The starting design is a nanobody modelled against a mostly helical surface of Sto12a, a DNA-binding protein from Sulfolobaceae. All three of its binding loops, CDR1 to CDR3, touch the target, combining side-chain packing with polar contacts.

Target sequence: MMKEKLESKKDEIRCCYKITDTDVAVLLKMVEIEKPITSEELADIFKLSKTTVENSLKKLIELGLVVRTKTEGKKIGRPKYYYSISSNILEKIRNDLLNCAKRMELAAT

Starting nanobody: QLQLVESGGGLVQAGGSMRLSCAASRNVDFDYMGWHRQAPGKQRELVAKIVAGLEFYADSVKGRFTISRDNTKNTVYLQMNSLKVEDTAVYYCAAYSLSRKKDYWGQGTQVTVSS

In silico complex, binder last:
């Protein structure tokens, strides 16, 4: 339901957020999964490098669409990061698209 | 156990069309489905993939090929239009399941485009 709703708006999401098709695909996959996921797992899904996926995740975090969390209680080795969609993702995207449309309307006047 | 089975390959004249199908032998949720191809003497290359409902294409086929997926049947299709002799290759279906952490490949189907 949520994934299908957002999938129908993929072009508007891409345009208004000024992101790539890959970035949109990462977002939509995370919405489908609905639970925290690592950049390695996303890289395996997309058959992309971990670096490429992390670049997409950085953009999505900057836009407020994705949240990164550290592994808790782990003191050994490198920290492990998990990524999840922001709460109320549908309402956030709806509001961002409405603001984008308003901005375009003003530019046309 | 789980097999990807391609169908629809064969011989076609340049400028023609052909549709490939690939179905999984079991109902598995794939996070990735796609098509690769290997021409004689060349490396296997990505043709098209579909992830999260989004389609990605190699530059050489963009505008001519269309990938699609039937989510209810775990079936992926490749509609190939305006075929060129350069499209002659063995076409392989590929899929990935995160829950199983496993890649799946079909046996391949020959596509031959004659001038």
């Amino acid at each position: 339901m949520m994934k299908e709703k957002l999938e129908s708006k993929k072009d508007e999401i891409r345009c208004c957020y000024k992101i790539t098709d890959t970035d949109v695909a990462v977002l939509l996959k995370m919405v489908e999964i609905e639970k925290p996921i690592t950049s390695e797992e996303l890289a395996d899904i997309f058959k992309l490098s971990k670096t490429t996926v992390e670049n997409s995740l950085k953009k999505l975090i900057e836009l407020g669409l994705v949240v990164r969390t550290k592994t808790e209680g782990k003191k050994i080795g490198r920290p492990k990061y998990y990524y999840s969609i922001s709460s109320n993702i549908l309402e956030k995207i709806r509001n961002d698209l409405l603001n984008c449309a308003k901005r375009m309307e003003l530019a046309a006047t | 156990q789980l097999q990807l089975v391609e169908s629809g390959g064969g011989l076609v004249q340049a400028g023609g069309s052909m549709r490939l199908s690939c179905a999984a032998s079991r109902n598995v949720d794939f996070d990735y489905m796609g098509w690769h191809r290997q021409a004689p003497g060349k490396q296997r290359e990505l043709v098209a993939k579909i992830v999260a409902g989004l389609e990605f294409y190699a530059d050489s086929v963009k505008g001519r090929f269309t990938i699609s997926r039937d989510n209810t049947k775990n079936t992926v299709y490749l509609q190939m239009n305006s075929l060129k002799v350069e499209d002659t290759a063995v076409y392989y279906c590929a899929a990935y399941s995160l829950s199983r952490k496993k890649d799946y490949w079909g046996q391949g189907t020959q596509v031959t485009v004659s001038s």

Numbering is sequential along each chain and follows no antibody scheme. Every structure, and every verdict on whether a mutation helps, harms or preserves binding, is computed rather than measured. Each design mutates the current lead, initially the starting nanobody, and only improvements carry forward.

## Design 1: p.Asp31Trp

Asp31 in CDR1 forms a salt bridge with target Lys29 and rests against target Ile45. The short version for p.Asp31Trp: much worse predicted binding. No reliable complex emerges, plausibly because tryptophan removes the charge pairing while adding considerable bulk.

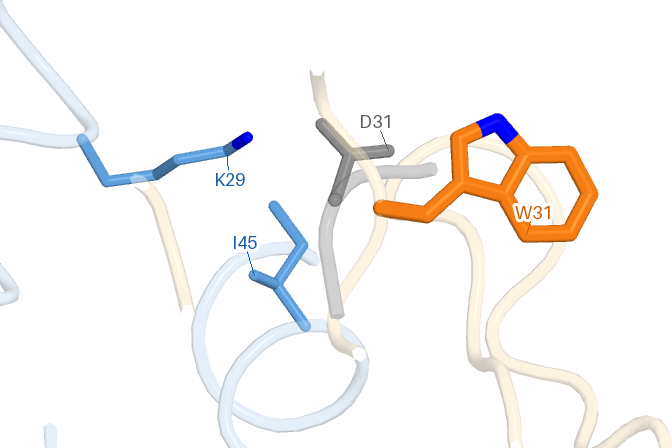
p.Asp31Trp overlaid on the earlier pose, with the old side chain gray, the new one orange, and target Lys29 and Ile45 blue. Throughout, dashed lines are the polar contacts of just the one model drawn; the text counts only contacts that most of the models share.

## Design 2: p.Lys49Ile

Lys49 in CDR2 hydrogen-bonds to the backbone of target Phe46. The binder bearing p.Lys49Ile is predicted to fall far behind the current lead. Its placement becomes uncertain, probably because isoleucine's side chain cannot donate that bond.

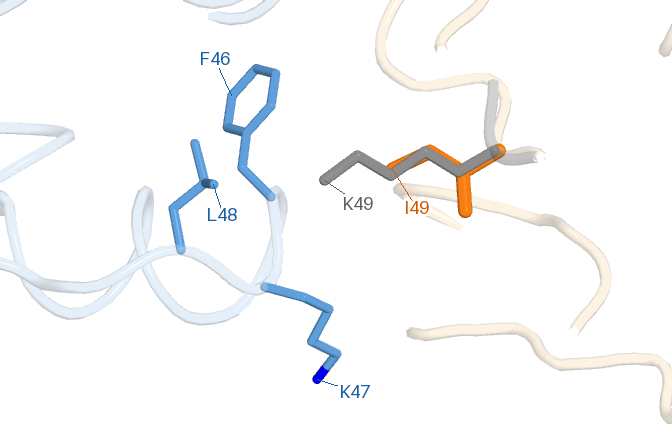
p.Lys49Ile overlaid on the earlier pose, beside target Phe46, Lys47 and Leu48.

## Design 3: p.Leu98Pro

Leu98 in CDR3 lies against target Glu41 and Ile45. Compared with the current lead, p.Leu98Pro is predicted to reduce affinity sharply. The model finds no dependable arrangement. Proline has less reach and restricts the backbone, so it may distort the loop.

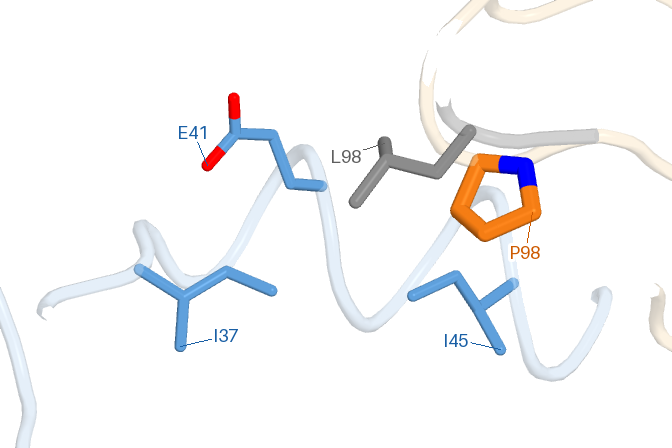
p.Leu98Pro overlaid on the earlier pose, near target Ile37, Glu41 and Ile45.

## Design 4: p.Asp103Glu

Asp103 in CDR3 makes a salt bridge with target Lys47. In the model, the p.Asp103Glu variant performs far worse than the current lead. Its docking is unresolved. Glutamate keeps the charge but is one carbon longer, suggesting that geometry matters here.

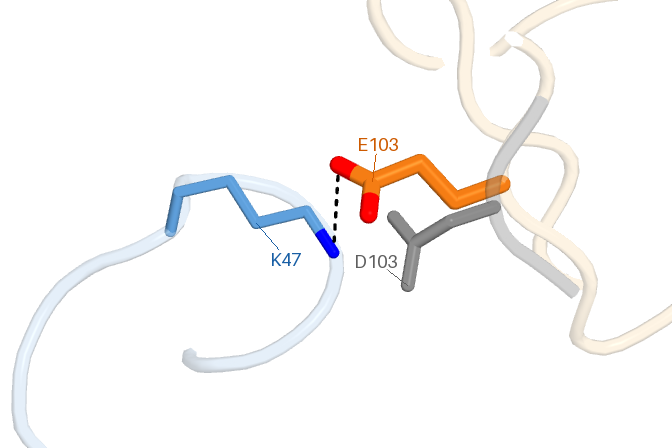
p.Asp103Glu with target Lys47.

## Design 5: p.Tyr96Glu

Tyr96 in CDR3 lies across target Asp44, Ile45 and Lys47. The p.Tyr96Glu mutation is expected to make a much looser binder than the current lead. No convincing fit remains. Glutamate gives up the ring's broad surface and may be repelled by target Asp44.

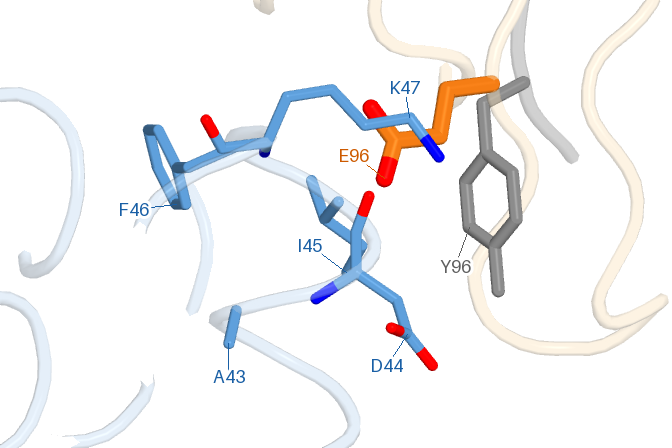
p.Tyr96Glu overlaid on the earlier pose, near target Asp44, Ile45 and Lys47.

## Design 6: p.Val51Leu

Val51 in CDR2 sits against target Phe46. For p.Val51Leu, the prediction is much worse binding. The binder has no trustworthy position. Leucine is also hydrophobic, but may be too long for this space.

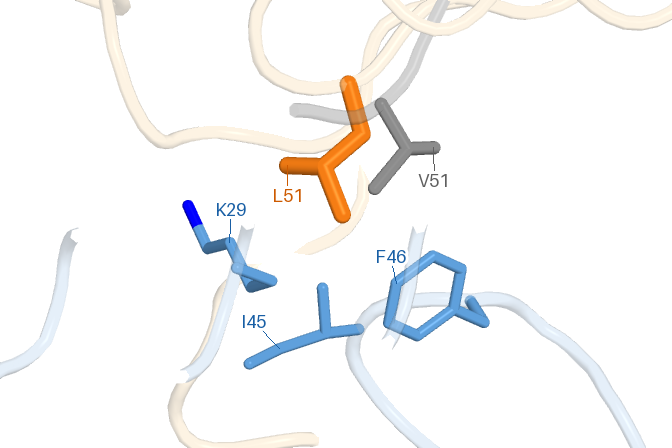
p.Val51Leu overlaid on the earlier pose, beside target Lys29, Ile45 and Phe46.

## Design 7: p.Ser97Leu

Ser97 in CDR3 has no consistent contact with the target. The binder bearing p.Ser97Leu is predicted to outperform the current lead, and replaces it. Leucine makes no lasting contact either, so contacts do not explain the gain. An effect on loop shape is possible.

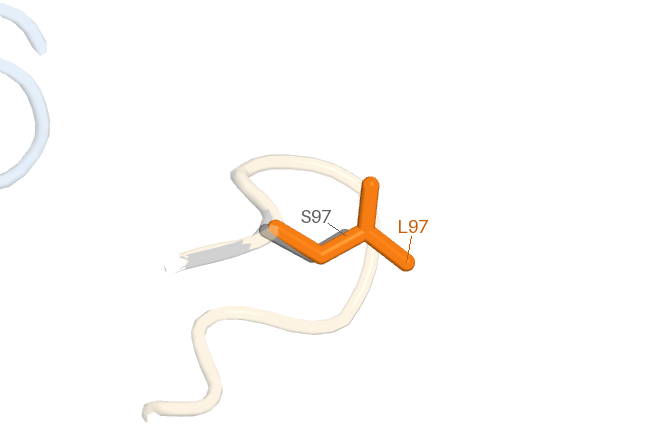
p.Ser97Leu, with no target residue close enough to draw.

## Design 8: p.Ala52Gly

Ala52 in CDR2 nestles against target Leu28 and Lys29. Compared with the current lead, p.Ala52Gly is predicted to enhance affinity, and is kept. Glycine only grazes target Ala25, Leu28, Lys29 and Phe46, while binder Val51 gains contact with target Ile45. Removing the methyl group may let the loop settle more snugly.

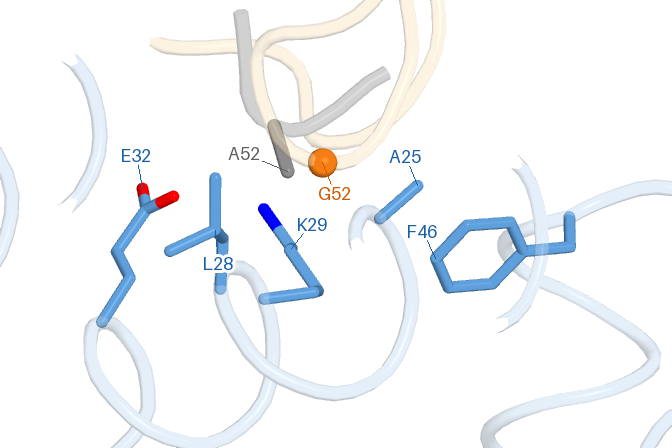
p.Ala52Gly among target Ala25, Leu28, Lys29 and Phe46.

## Design 9: p.Leu98Tyr

Binder Leu98 still meets target Glu41 and Ile45. The p.Leu98Tyr variant is computed to perform far worse than the current lead. Its binding mode is unclear. With proline also disfavored, this spot seems to suit a medium-sized, flexible aliphatic side chain.

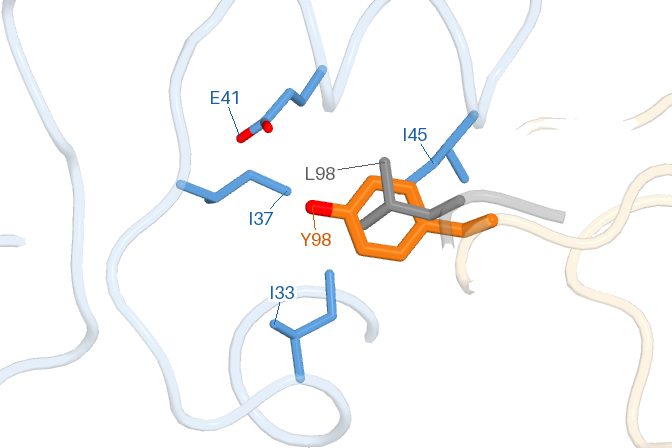
p.Leu98Tyr near target Ile33, Ile37, Glu41 and Ile45.

## Design 10: p.Gly52Asp

Binder Gly52 lightly brushes target Ala25, Leu28, Lys29 and Phe46. The p.Gly52Asp mutation is expected to make binding much looser than the current lead's. No credible complex results. Aspartate probably forces bulk and charge into a tight, largely nonpolar space, consistent with glycine's advantage over alanine.

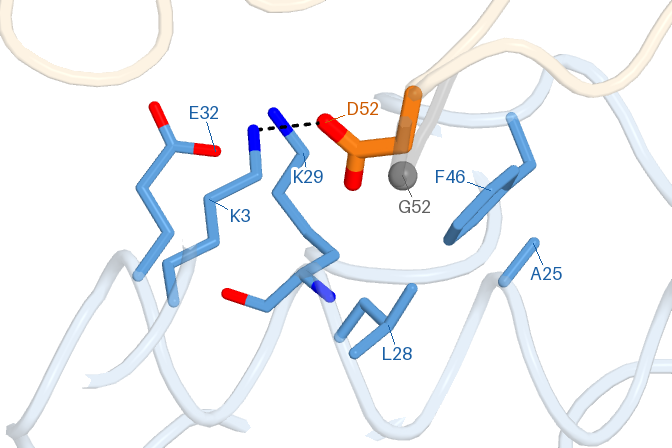
p.Gly52Asp among target Ala25, Leu28, Lys29, Glu32 and Phe46.

## Design 11: p.Val51Ile

Binder Val51 now touches both Ile45 and Phe46 of the target. The short version for p.Val51Ile: binding is predicted to be far weaker. Its contacts cannot be reliably assigned. Isoleucine retains valine's branching, so the extra carbon is the probable problem.

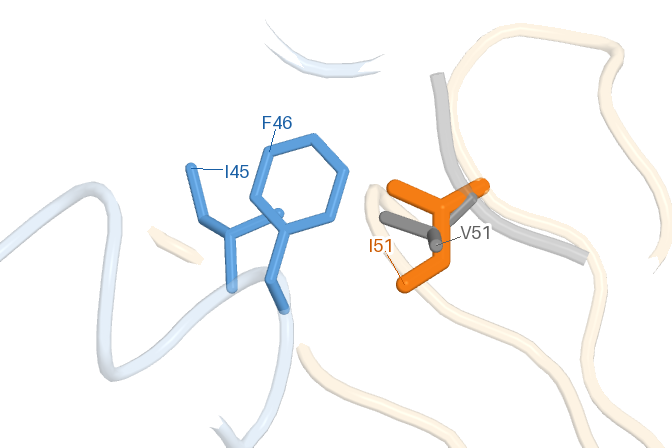
p.Val51Ile beside target Ile45 and Phe46.

## Design 12: p.Leu54Arg

In the current lead, Leu54 of CDR2 leans on target Lys10, Asp21 and Ala25. The binder bearing p.Leu54Arg is predicted to underperform that lead by a wide margin. Its orientation is uncertain. Although arginine could pair with target Asp21, repulsion from target Lys10 and poorer nonpolar packing may dominate.

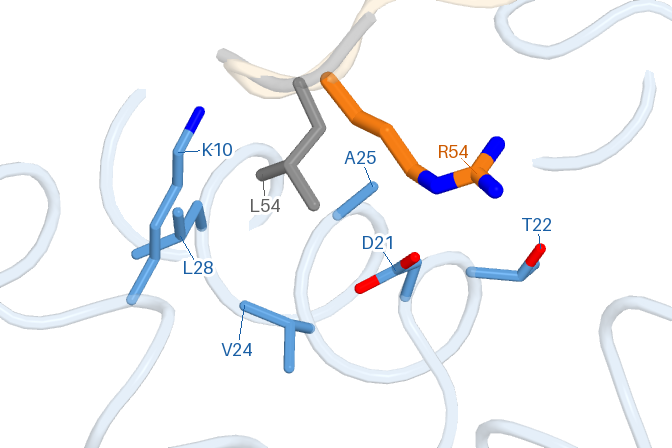
p.Leu54Arg near target Lys10, Asp21, Val24 and Ala25.

## Design 13: p.Tyr32His

Tyr32 in CDR1 rests on target Ile45 and Lys47. Compared with the current lead, p.Tyr32His is predicted to reduce affinity greatly. No well-defined pose emerges. Histidine's smaller, more polar ring probably covers these side chains less well.

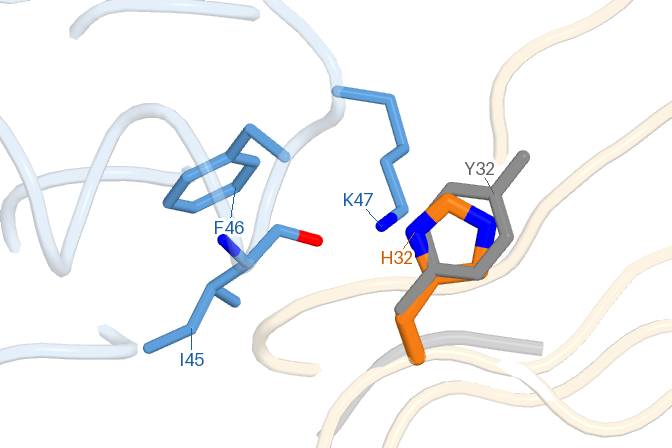
p.Tyr32His beside target Ile45, Phe46 and Lys47.

## Design 14: p.Val51Met

Binder Val51, against target Ile45 and Phe46, next becomes unbranched methionine. In the model, the p.Val51Met variant performs far worse than the current lead. It cannot be placed reliably. Leucine, isoleucine and methionine are all larger than valine, suggesting a size limit that flexibility cannot overcome.

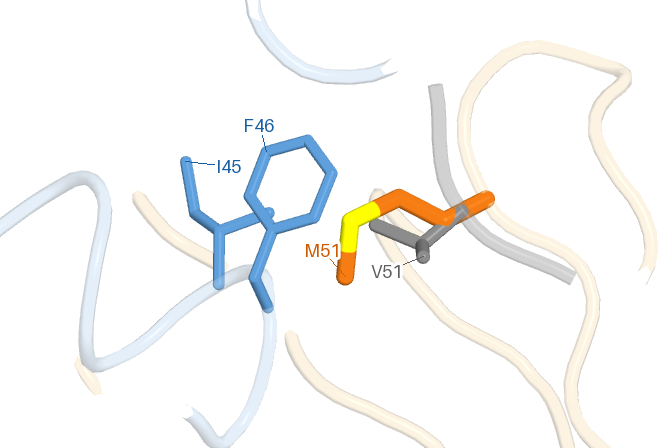
p.Val51Met overlaid on the earlier pose, beside target Ile45 and Phe46.

## Design 15: p.Phe56Lys

Phe56 in CDR2 covers target Asp21, Thr22 and Ala25. The p.Phe56Lys mutation is predicted to make a looser binder than the current lead. Lysine merely skims target Thr22. Target Lys10 gains a hydrogen bond to the backbone of binder Gly53 but loses its packing with binder Leu54. The new bond apparently cannot repay the lost packing.

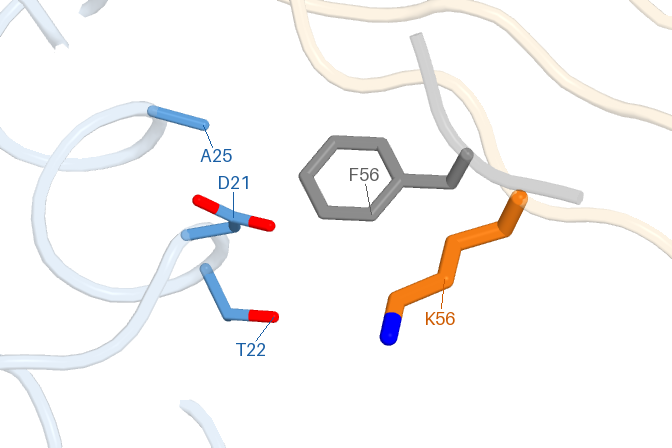
p.Phe56Lys with target Asp21, Thr22 and Ala25.

## Design 16: p.Phe56Tyr

Binder Phe56, over the same target Asp21, Thr22 and Ala25, now gains a hydroxyl. For p.Phe56Tyr, the prediction is much worse binding. The complex is poorly defined. The rigid ring may press its hydroxyl into the target, whereas the less damaging lysine could bend away.

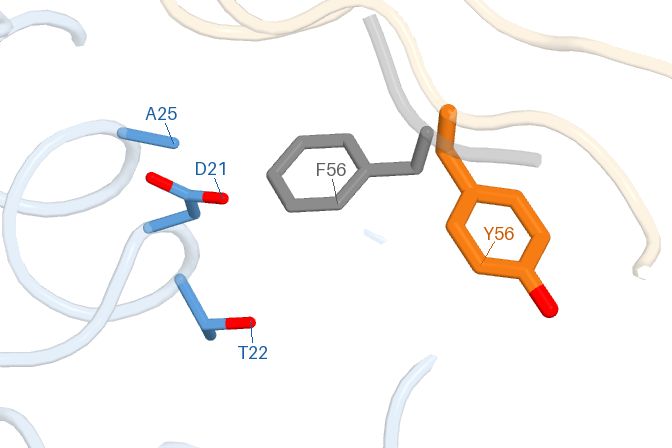
p.Phe56Tyr with target Asp21, Thr22 and Ala25.

## Design 17: p.Leu54Met

Binder Leu54 contacts target Lys10, Asp21 and Ala25. The binder bearing p.Leu54Met is predicted to outperform the current lead, and takes its place. Methionine keeps those contacts, and the backbone of binder Gly53 gains a hydrogen bond to target Lys10. An unbranched chain without arginine's charge may let the loop adjust while staying packed.

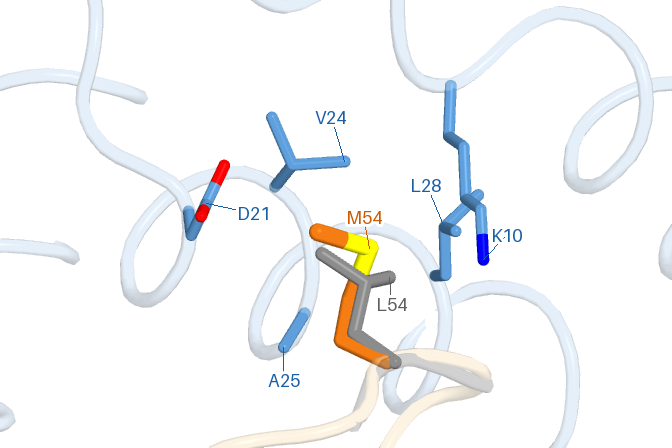
p.Leu54Met near target Lys10, Asp21, Val24 and Ala25.

## Design 18: p.Glu55Ser

Glu55 in CDR2 forms a salt bridge with target Lys10. Compared with the current lead, p.Glu55Ser is predicted to roughly preserve affinity, and is not adopted. Serine makes no persistent contact, and binder Tyr32 loses its packing against target Ile45. The bridge seems to add little, perhaps because water competes for both charges.

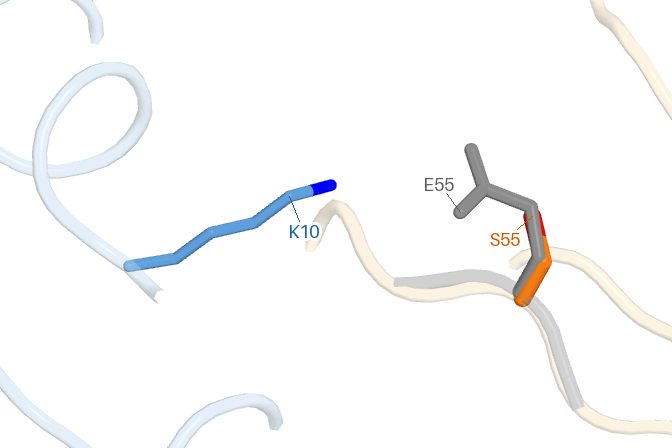
p.Glu55Ser with target Lys10.

## The final design and what Sto12a favors

The best design carries p.Ala52Gly/p.Leu54Met/p.Ser97Leu. It is predicted to bind far better than the starting nanobody, with a confidently modelled interface.

Final sequence: QLQLVESGGGLVQAGGSMRLSCAASRNVDFDYMGWHRQAPGKQRELVAKIVGGMEFYADSVKGRFTISRDNTKNTVYLQMNSLKVEDTAVYYCAAYLLSRKKDYWGQGTQVTVSS

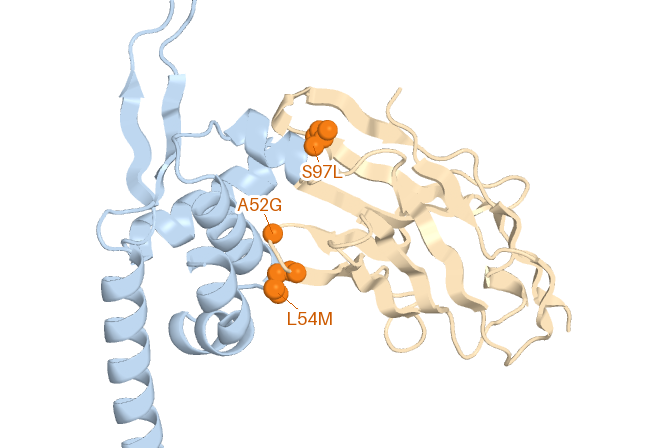
The final complex, with the target pale blue, the binder pale orange, and side chains that differ from the start as orange spheres.

The predictions favor a binder that surrounds target Ile45, Phe46 and Lys47 with closely fitted side chains: aromatic Tyr32 and Tyr96, aliphatic Leu98 and small Val51. They also favor keeping the binder's polar anchors, with Asp31 paired to target Lys29, Asp103 to target Lys47, and Lys49 to the backbone of target Phe46. Binder Glu55 appears dispensable.

Along the target helix from Asp21 to Lys29, the preferred binder residues are tiny Gly52, flexible nonpolar Met54 and Phe56 with its unsubstituted ring. Leucine is favored over serine at binder position 97, despite lacking a steady contact.

In the binder, the predictions argue against charge at positions 52, 54, 56 and 96, proline or tyrosine at 98, and extra bulk at 51. Even conservative swaps deserve caution, since one added carbon at 51 or 103, or a hydroxyl at 56, sharply lowers predicted binding.